Scientist: The target is an acetyltransferase, a ribosomal protein N-acetylase from the Terrabacteria group, and the binder is a nanobody.

Target sequence: MSCVLETIRLQLRSCQIEDVQIVHMLWINDCIRYFLFDNRVISLDEAQSFVEDSLANFEQHGYGIWLVFERGNDSLVGFAGFLPSQQGTPSLIYGIHPDRWGCGYATEAASAVLNYALENLALSKVRADVDEPNVASVRVLEKLRMRRIGDAIVNGHPLIYFERSRSEESINS

Starting nanobody: QLQLVESGGGLVQAGGSMRLSCAASRNVSIYYEGWHRQAPGKQRELVAKITPDITNYADSVKGRFTISRDNTKNTVYLQMNSLKVEDTAVYYCAAITPVKLRLYWGQGTQVTVSS

Predicted structure:
Amino acid sequence: MSCVLETIRLQLRSCQIEDVQIVHMLWINDCIRYFLFDNRVISLDEAQSFVEDSLANFEQHGYGIWLVFERGNDSLVGFAGFLPSQQGTPSLIYGIHPDRWGCGYATEAASAVLNYALENLALSKVRADVDEPNVASVRVLEKLRMRRIGDAIVNGHPLIYFERSRSEESINS
Amino acid sequence: QLQLVESGGGLVQAGGSMRLSCAASRNVSIYYEGWHRQAPGKQRELVAKITPDITNYADSVKGRFTISRDNTKNTVYLQMNSLKVEDTAVYYCAAITPVKLRLYWGQGTQVTVSS
């Protein structure tokens, strides 16, 4: 089932099986995959598997991977969303096509999915991690008011962990 | 550092059963876990996968193998029943974290099925 979110400049829609080639093209882009997939070039079959998983995640949880488009012209901007965790706390994931960098789109898209997850799905909390050298992504998570909760070296990569909890105040409004 | 430790392999007669385990050395968020195998001279192939929402199996093991997970121990299992000589391989545990989709491999465990 398709899920659509809108912002001032963006339309986000849940990825569908028809989007596998678009997702693959986006995820093999050098700038996107550098920190995603540990710079590995995934196959078309792997991209299809992730899209299928996202469809199941939307059915099960109401979240998954959204493709991000500019409103009015359907120009691809990137992707944003959440992956479930076996331990229960979903993780924020996003990326913007390098041709669209410098426009604040990462923050706008990630904010839309974050607000949806915390307010509409009423999730108690979400997490994110980012490679420490990825200064741009660190700035995005800070703008989203995610709190740094720790760090670690994982497979030689320094990671910073972030978390944001739904406010107790939102329960009363 | 995330490490995956497989156990449970060894020698078993055809028709027998065996259970493989893969424990993460740290309590790290995991999206995907899978068992892969590599027979001598063959490419590594997916045997079974588990995510929070999906389990899938290779056709060659469907109905005989079961993947399951204990979230409190951060451990994934592969129950292998009705084993055949063709199941002889090194079995590898794989995991993908939910952010950045990083892939991690275990060291592998030998399963040998004798006729």
């Amino acid at each position: 089932m398709s899920c659509v979110l809108e912002t001032i400049r963006l339309q986000l829609r849940s990825c569908q099986i028809e989007d596998v080639q678009i997702v693959h093209m986006l995820w093999i882009n050098d700038c996107i995959r550098y920190f995603l997939f540990d710079n590995r070039v995934i196959s078309l079959d792997e991209a299809q598997s992730f899209v299928e998983d996202s469809l199941a995640n939307f059915e099960q949880h109401g979240y998954g991977i959204w493709l991000v488009f500019e409103r009015g012209n359907d120009s691809l901007v990137g992707f944003a969303g959440f992956l479930p965790s076996q331990q229960g706390t979903p993780s924020l994931i996003y990326g913007i096509h390098p041709d669209r960098w410098g426009c604040g789109y990462a923050t706008e898209a990630a904010s839309a999915v974050l607000n949806y997850a915390l307010e509409n799905l009423a999730l108690s909390k979400v997490r994110a991690d980012v490679d420490e050298p990825n200064v741009a992504s660190v700035r995005v998570l800070e703008k989203l008011r995610m709190r740094r909760i720790g760090d670690a070296i994982v497979n030689g990569h320094p990671l910073i962990y972030f978390e944001r909890s739904r406010s107790e105040e939102s329960i009363n409004s | 550092q995330l490490q995956l430790v497989e156990s449970g392999g060894g020698l078993v007669q055809a028709g027998g059963s065996m259970r493989l385990s893969c424990a993460a050395s740290r309590n790290v968020s995991i999206y995907y876990e899978g068992w892969h195998r590599q027979a001598p001279g063959k490419q590594r192939e997916l045997v079974a996968k588990i995510t929070p929402d999906i389990t899938n199996y290779a056709d060659s093991v469907k109905g005989r193998f079961t993947i399951s997970r204990d979230n409190t121990k951060n451990t994934v299992y592969l129950q292998m029943n009705s084993l055949k000589v063709e199941d002889t391989a090194v079995y590898y545990c794989a995991a993908i974290t939910p952010v950045k989709l990083r892939l991690y491999w275990g060291q592998g465990t030998q399963v040998t099925v004798s006729s």

Where is the site?

Colleague: It spans helices, strands and loops, including the target's hydrophobic Phe37, Phe50 and Leu83 and acidic Asp38, Asp53 and Asp131. Numbering is sequential along each chain, without an antibody scheme. All structures and outcomes here are computed, not measured, so real binding may differ.

Scientist: Each step changes the best design so far, the parent. Is Pro52Gly, in CDR2, favourable for binding?

Colleague: No, it is predicted to be unfavourable. Proline rests against the target's Pro84, Ser85 and Gln86. The glycine variant has no reliably modelled pose, so its contacts offer no explanation.

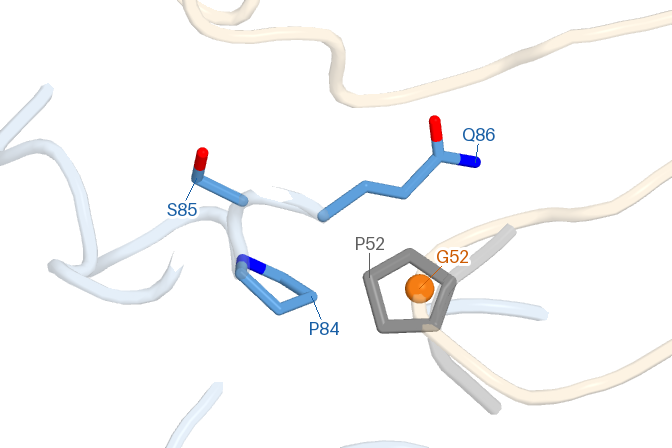
Pro52Gly, with the old side chain in gray, the new residue in orange and target Pro84, Ser85 and Gln86 in blue. These views use one predicted model apiece and draw its polar contacts as dashes; the discussion ignores those that don't recur across predictions.

Scientist: Does Pro52Tyr gain or lose affinity?

Colleague: It loses predicted affinity. Tyrosine may be too bulky for proline's place against that target loop, though the variant's placement is uncertain.

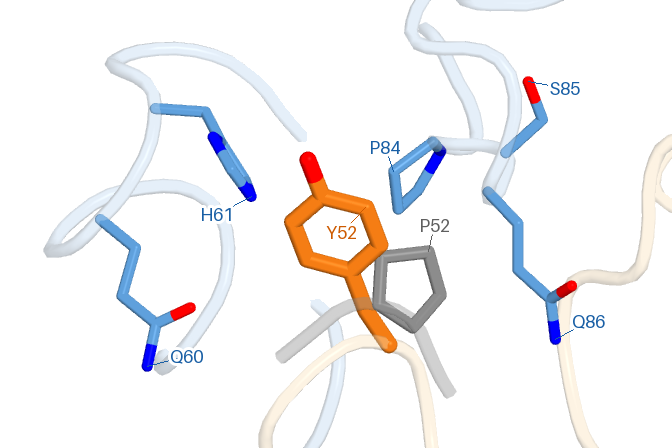
Pro52Tyr with target Gln60, His61 and Pro84 to Gln86.

Scientist: Where does Val99Lys, in CDR3, stand against the parent?

Colleague: Behind it, in the prediction. Valine lies against target Ser91 and Asp129. A nearby acid might seem to invite lysine, but no dependable pose emerges to show a pairing.

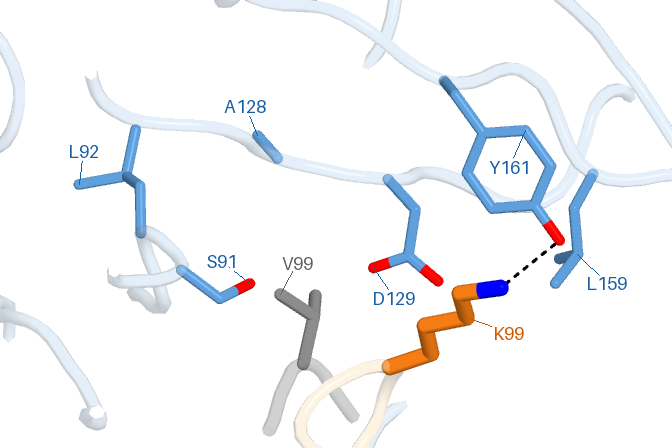
Val99Lys with target Ser91, Asp129, Leu159 and Tyr161.

Scientist: Is Val99Tyr a favourable change?

Colleague: It is computed to be about neutral, so valine stays. Tyrosine trades target Ser91 for Val130, keeps Asp129 and hydrogen-bonds to the Asp131 backbone. Binder Arg102 adds a salt bridge to target Asp38, yet these contacts bring no clear benefit.

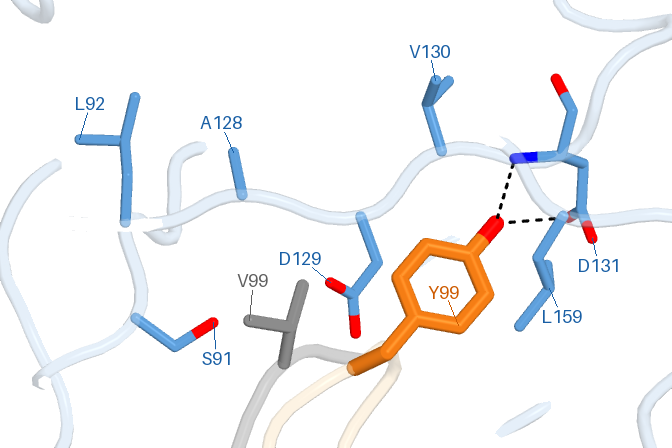
Val99Tyr with target Ser91, Asp129, Val130 and Asp131.

Scientist: Does Asn27His, in CDR1, raise or lower affinity?

Colleague: Neither; expected affinity is about the same, and the parent stays. Asparagine only grazes target Gln87 and histidine finds no lasting partner, so little seems at stake.

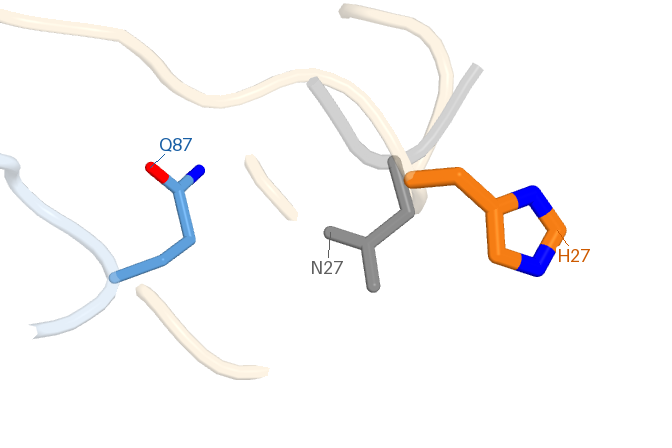
Asn27His with target Gln87.

Scientist: Where does Pro98Leu, in CDR3, rank?

Colleague: Ahead in predicted binding, so it becomes the parent. Proline meets only target Ser91, while leucine also reaches Leu83 and Ser85, probably covering more hydrophobic surface. Nearby, binder Val99 gains target Leu159, and binder Lys100 gains a backbone hydrogen bond and a salt bridge with target Asp38.

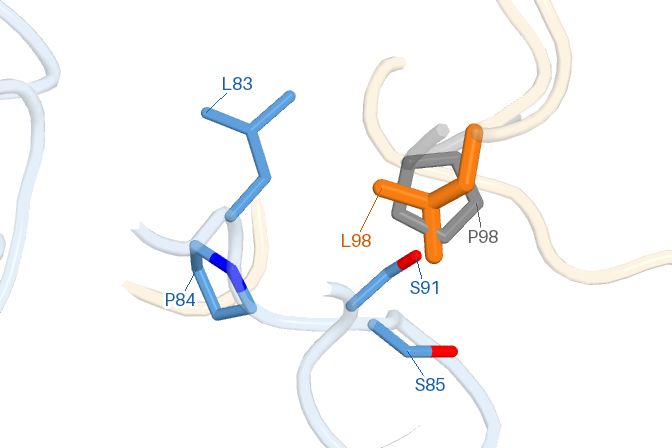
Pro98Leu with target Leu83, Pro84, Ser85 and Ser91.

Scientist: Is Lys100Gly, in the same loop, favourable?

Colleague: Yes, it is predicted to be, and it is carried forward. Lysine touches target Phe35, forms salt bridges with Asp38 and Asp131, and bonds backbone to backbone with Phe37 and Asp38. Glycine merely brushes target Phe35 to Asp38. The contacts don't explain the gain; perhaps glycine relieves strain in the loop.

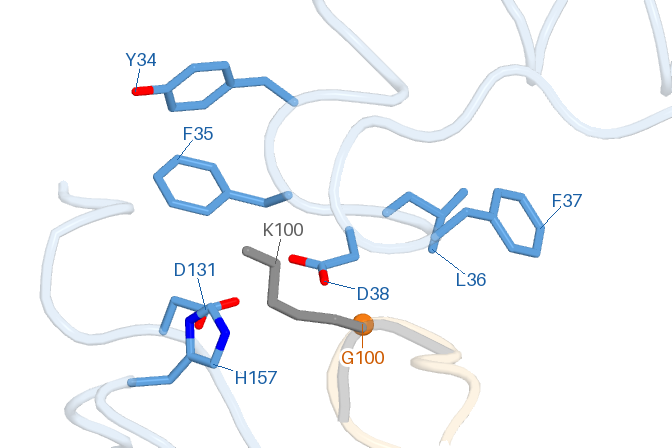
Lys100Gly with target Phe35, Phe37, Asp38 and Asp131.

Scientist: Tell me whether Ile30Asn, in CDR1, gains or loses affinity.

Colleague: It loses modelled affinity. Isoleucine leans on target Gln86 while its backbone hydrogen-bonds to Gln86 and Gln87. Asparagine hardly reaches Gln86, and binder Ile50 loses its backbone bond to that residue. The branched, nonpolar side chain may hold this region in place.

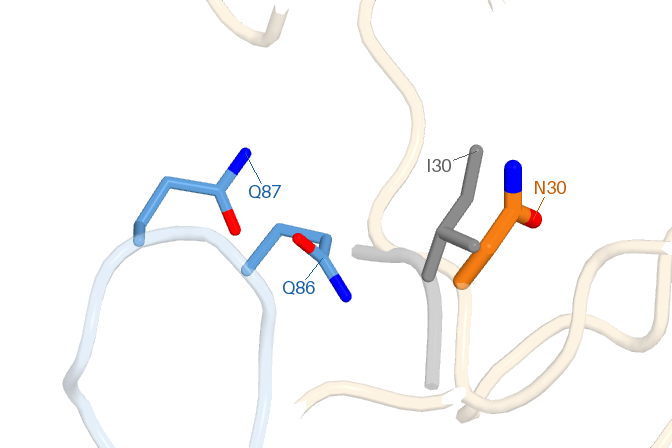
Ile30Asn with target Gln86 and Gln87.

Scientist: How does Arg102His, in CDR3, compare with the parent?

Colleague: It is predicted to fall behind. Histidine still touches target Asp38 and His157 but lacks arginine's salt bridges to Asp38 and Asp131. Shorter and mostly uncharged, it probably suits this acidic patch less well.

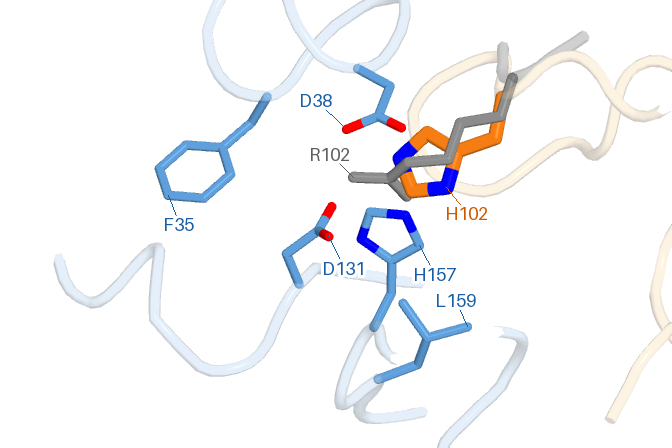
Arg102His with target Asp38, Asp131 and His157.

Scientist: Is Pro52Gly favourable on the present parent?

Colleague: Yes, the prediction now favours it, and it is kept. Glycine gives up proline's close fit against target Pro84 to Gln86, only skimming Pro84 and Ser85. Binder Ile54 replaces binder Asp53 against target Gln60, while binder Ile30 and Ile50 lose backbone bonds to target Gln87 and Gln86, respectively. These contacts don't explain the reversal. With Leu98 and Gly100 present, the nanobody may sit differently and benefit from a flexible CDR2.

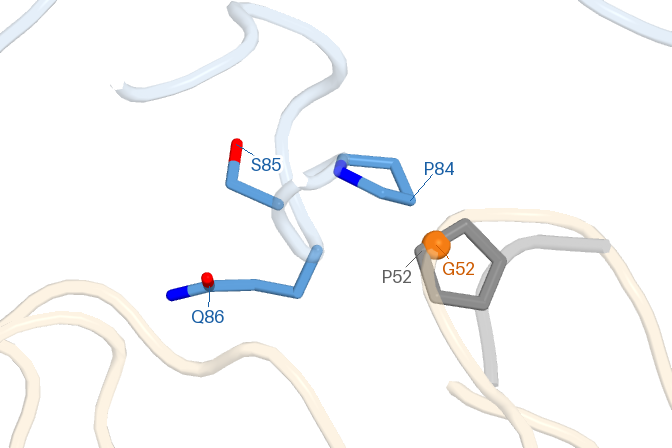
Pro52Gly with target Pro84, Ser85 and Gln86.

Scientist: Does Tyr31Ile, in CDR1, gain or lose affinity?

Colleague: It loses a great deal of predicted affinity. Tyrosine nestles against target Phe50, Leu83 and Pro84 and hydrogen-bonds to target Asp53. Isoleucine has neither ring nor hydroxyl, a plausible cause, though the variant gives no trustworthy pose.

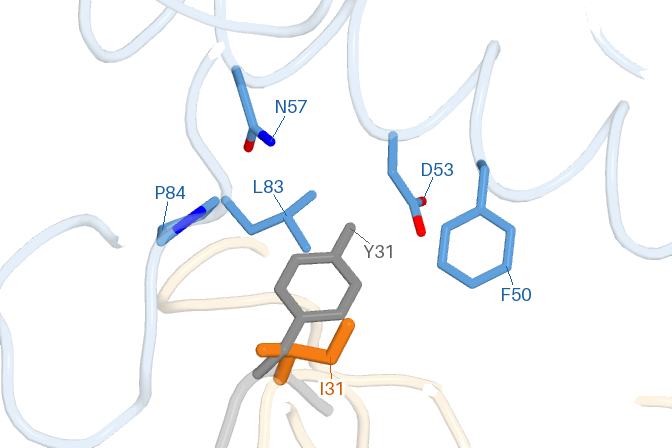
Tyr31Ile with target Phe50, Asp53, Leu83 and Pro84.

Scientist: Where does Tyr104Asn, in CDR3, stand?

Colleague: Behind the parent, as computed. Tyrosine's packing against target Asn155 gives way to a hydrogen bond. Binder Gln1 loses its hydrogen bonds to Asn155, and binder Asn27 its backbone bond to target Tyr161, suggesting that the ring supports neighbouring contacts.

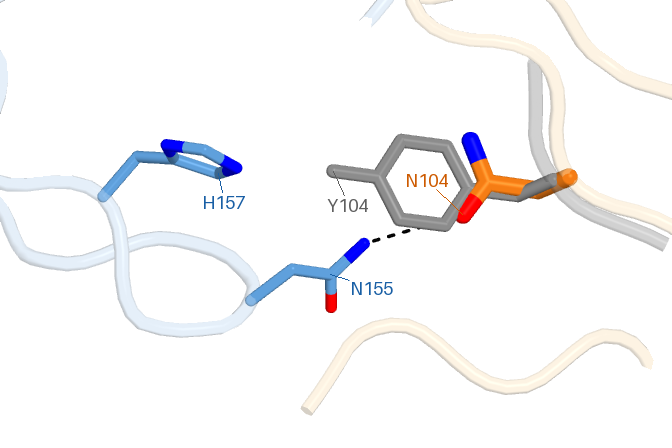
Tyr104Asn with target Asn155 and His157.

Scientist: Is Leu101Val, also in CDR3, favourable?

Colleague: No, it is predicted to be strongly unfavourable. Leucine sits among target Leu36, Phe37, Phe50, Leu83 and Ile93. Valine keeps only the phenylalanines and adds a backbone bond to target Arg40, while binder Gly100 shifts its backbone pairing from target Phe37 to Asp38. Valine seems too short to fill this hydrophobic pocket.

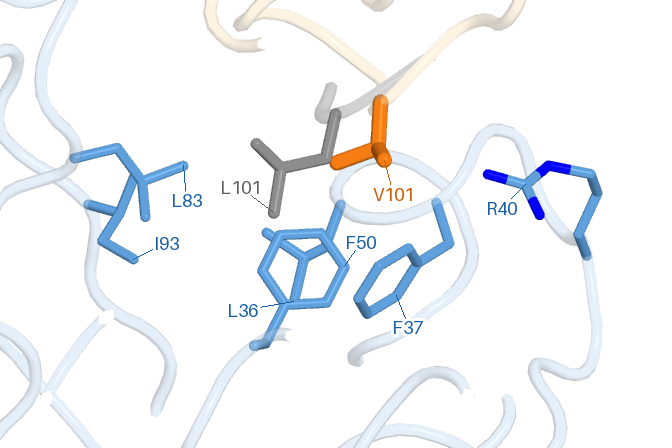
Leu101Val with target Leu36, Phe37, Arg40, Phe50, Leu83 and Ile93.

Scientist: Does Gly52Arg raise or lower affinity?

Colleague: It sharply lowers expected affinity. Unlike glycine, arginine presses against target His61, Pro84 and Gly88, with hydrogen bonds to Tyr63, Gln86 and Gly88. CDR1 gains bonds too. However, binder Asp53, Ile54 and Asn71 lose their respective contacts with target His61, Gln60 and Gln86. As with tyrosine here, bulk may displace the neighbours.

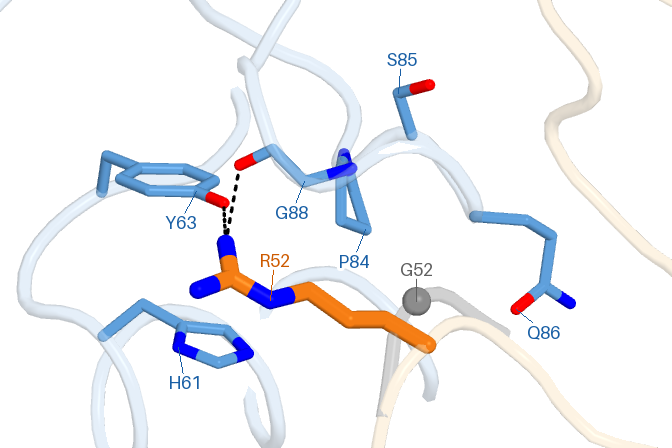
Gly52Arg with target His61, Tyr63, Pro84, Gln86 and Gly88.

Scientist: Where does Asp53Asn, in the binder's CDR2, rank?

Colleague: Behind the parent in modelled binding. Aspartate hydrogen-bonds to target His61, which asparagine scarcely contacts. New backbone bonds to target Gln86 and Gln87 appear elsewhere but apparently don't compensate. The carboxylate is probably the better partner for that histidine.

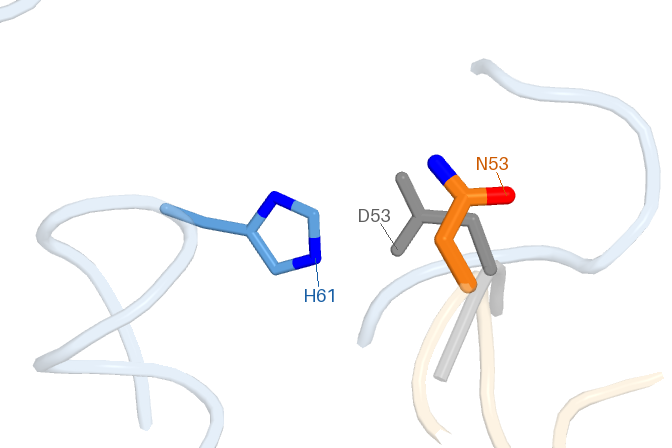
Binder Asp53Asn with target His61.

Scientist: Is Val99Lys favourable on the present parent?

Colleague: No, the predicted loss is large. Valine lies against target Asp129, Val130 and Leu159. Lysine keeps Leu159, reaches Val154 and His157, and forms salt bridges with Asp38 and Asp131. Binder Gly100 and Leu101 gain backbone bonds to target Arg40, but binder Gln1 lets go of target Asn155. Lysine may compete with binder Arg102 for the same acids and shift the loop.

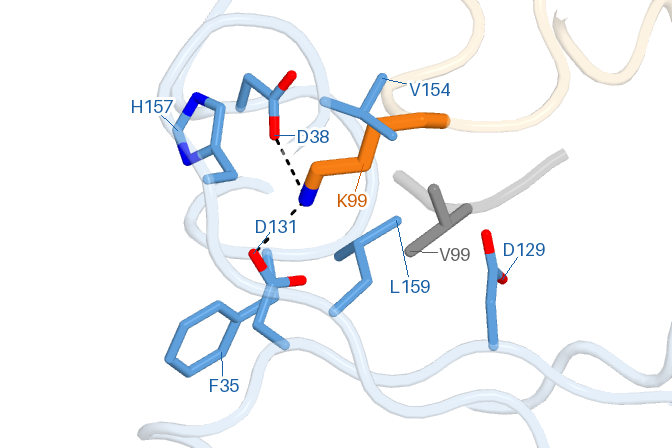
Val99Lys with target Asp38, Asp129, Asp131, Val154, His157 and Leu159.

Scientist: Which design is best overall?

Colleague: The one carrying Pro98Leu, Lys100Gly and Pro52Gly. It is predicted to bind far better than the start, with a confidently modelled interface.

Its sequence is: QLQLVESGGGLVQAGGSMRLSCAASRNVSIYYEGWHRQAPGKQRELVAKITGDITNYADSVKGRFTISRDNTKNTVYLQMNSLKVEDTAVYYCAAITLVGLRLYWGQGTQVTVSS

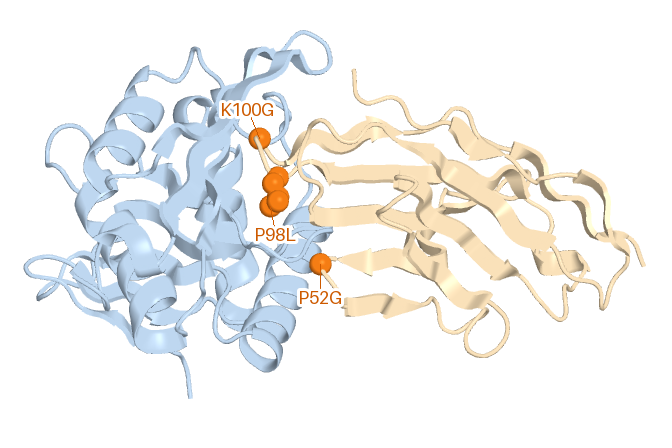
The whole complex, with the target pale blue, the binder pale orange and the side chains that differ from the start as orange spheres.

Scientist: What does this target want from a binder?

Colleague: The predictions favour a hydrophobic centre: binder Leu101 and Tyr31 against target Phe50 and Leu83, with binder Leu98 alongside. Around it, they favour binder Arg102 for target Asp38 and Asp131, binder Asp53 for target His61, binder Ile30 against target Gln86, and binder Tyr104 against target Asn155. Glycine is preferred at binder position 100, and at 52 once the CDR3 changes are present. Position 99 accepts valine or, on the starting design, tyrosine.

The predictions disfavour shortening Leu101, replacing Tyr31 with isoleucine, bulky residues at 52 and lysine at 99. Extra salt bridges or hydrogen bonds are no guarantee of better predicted binding, especially when existing contacts are lost in exchange.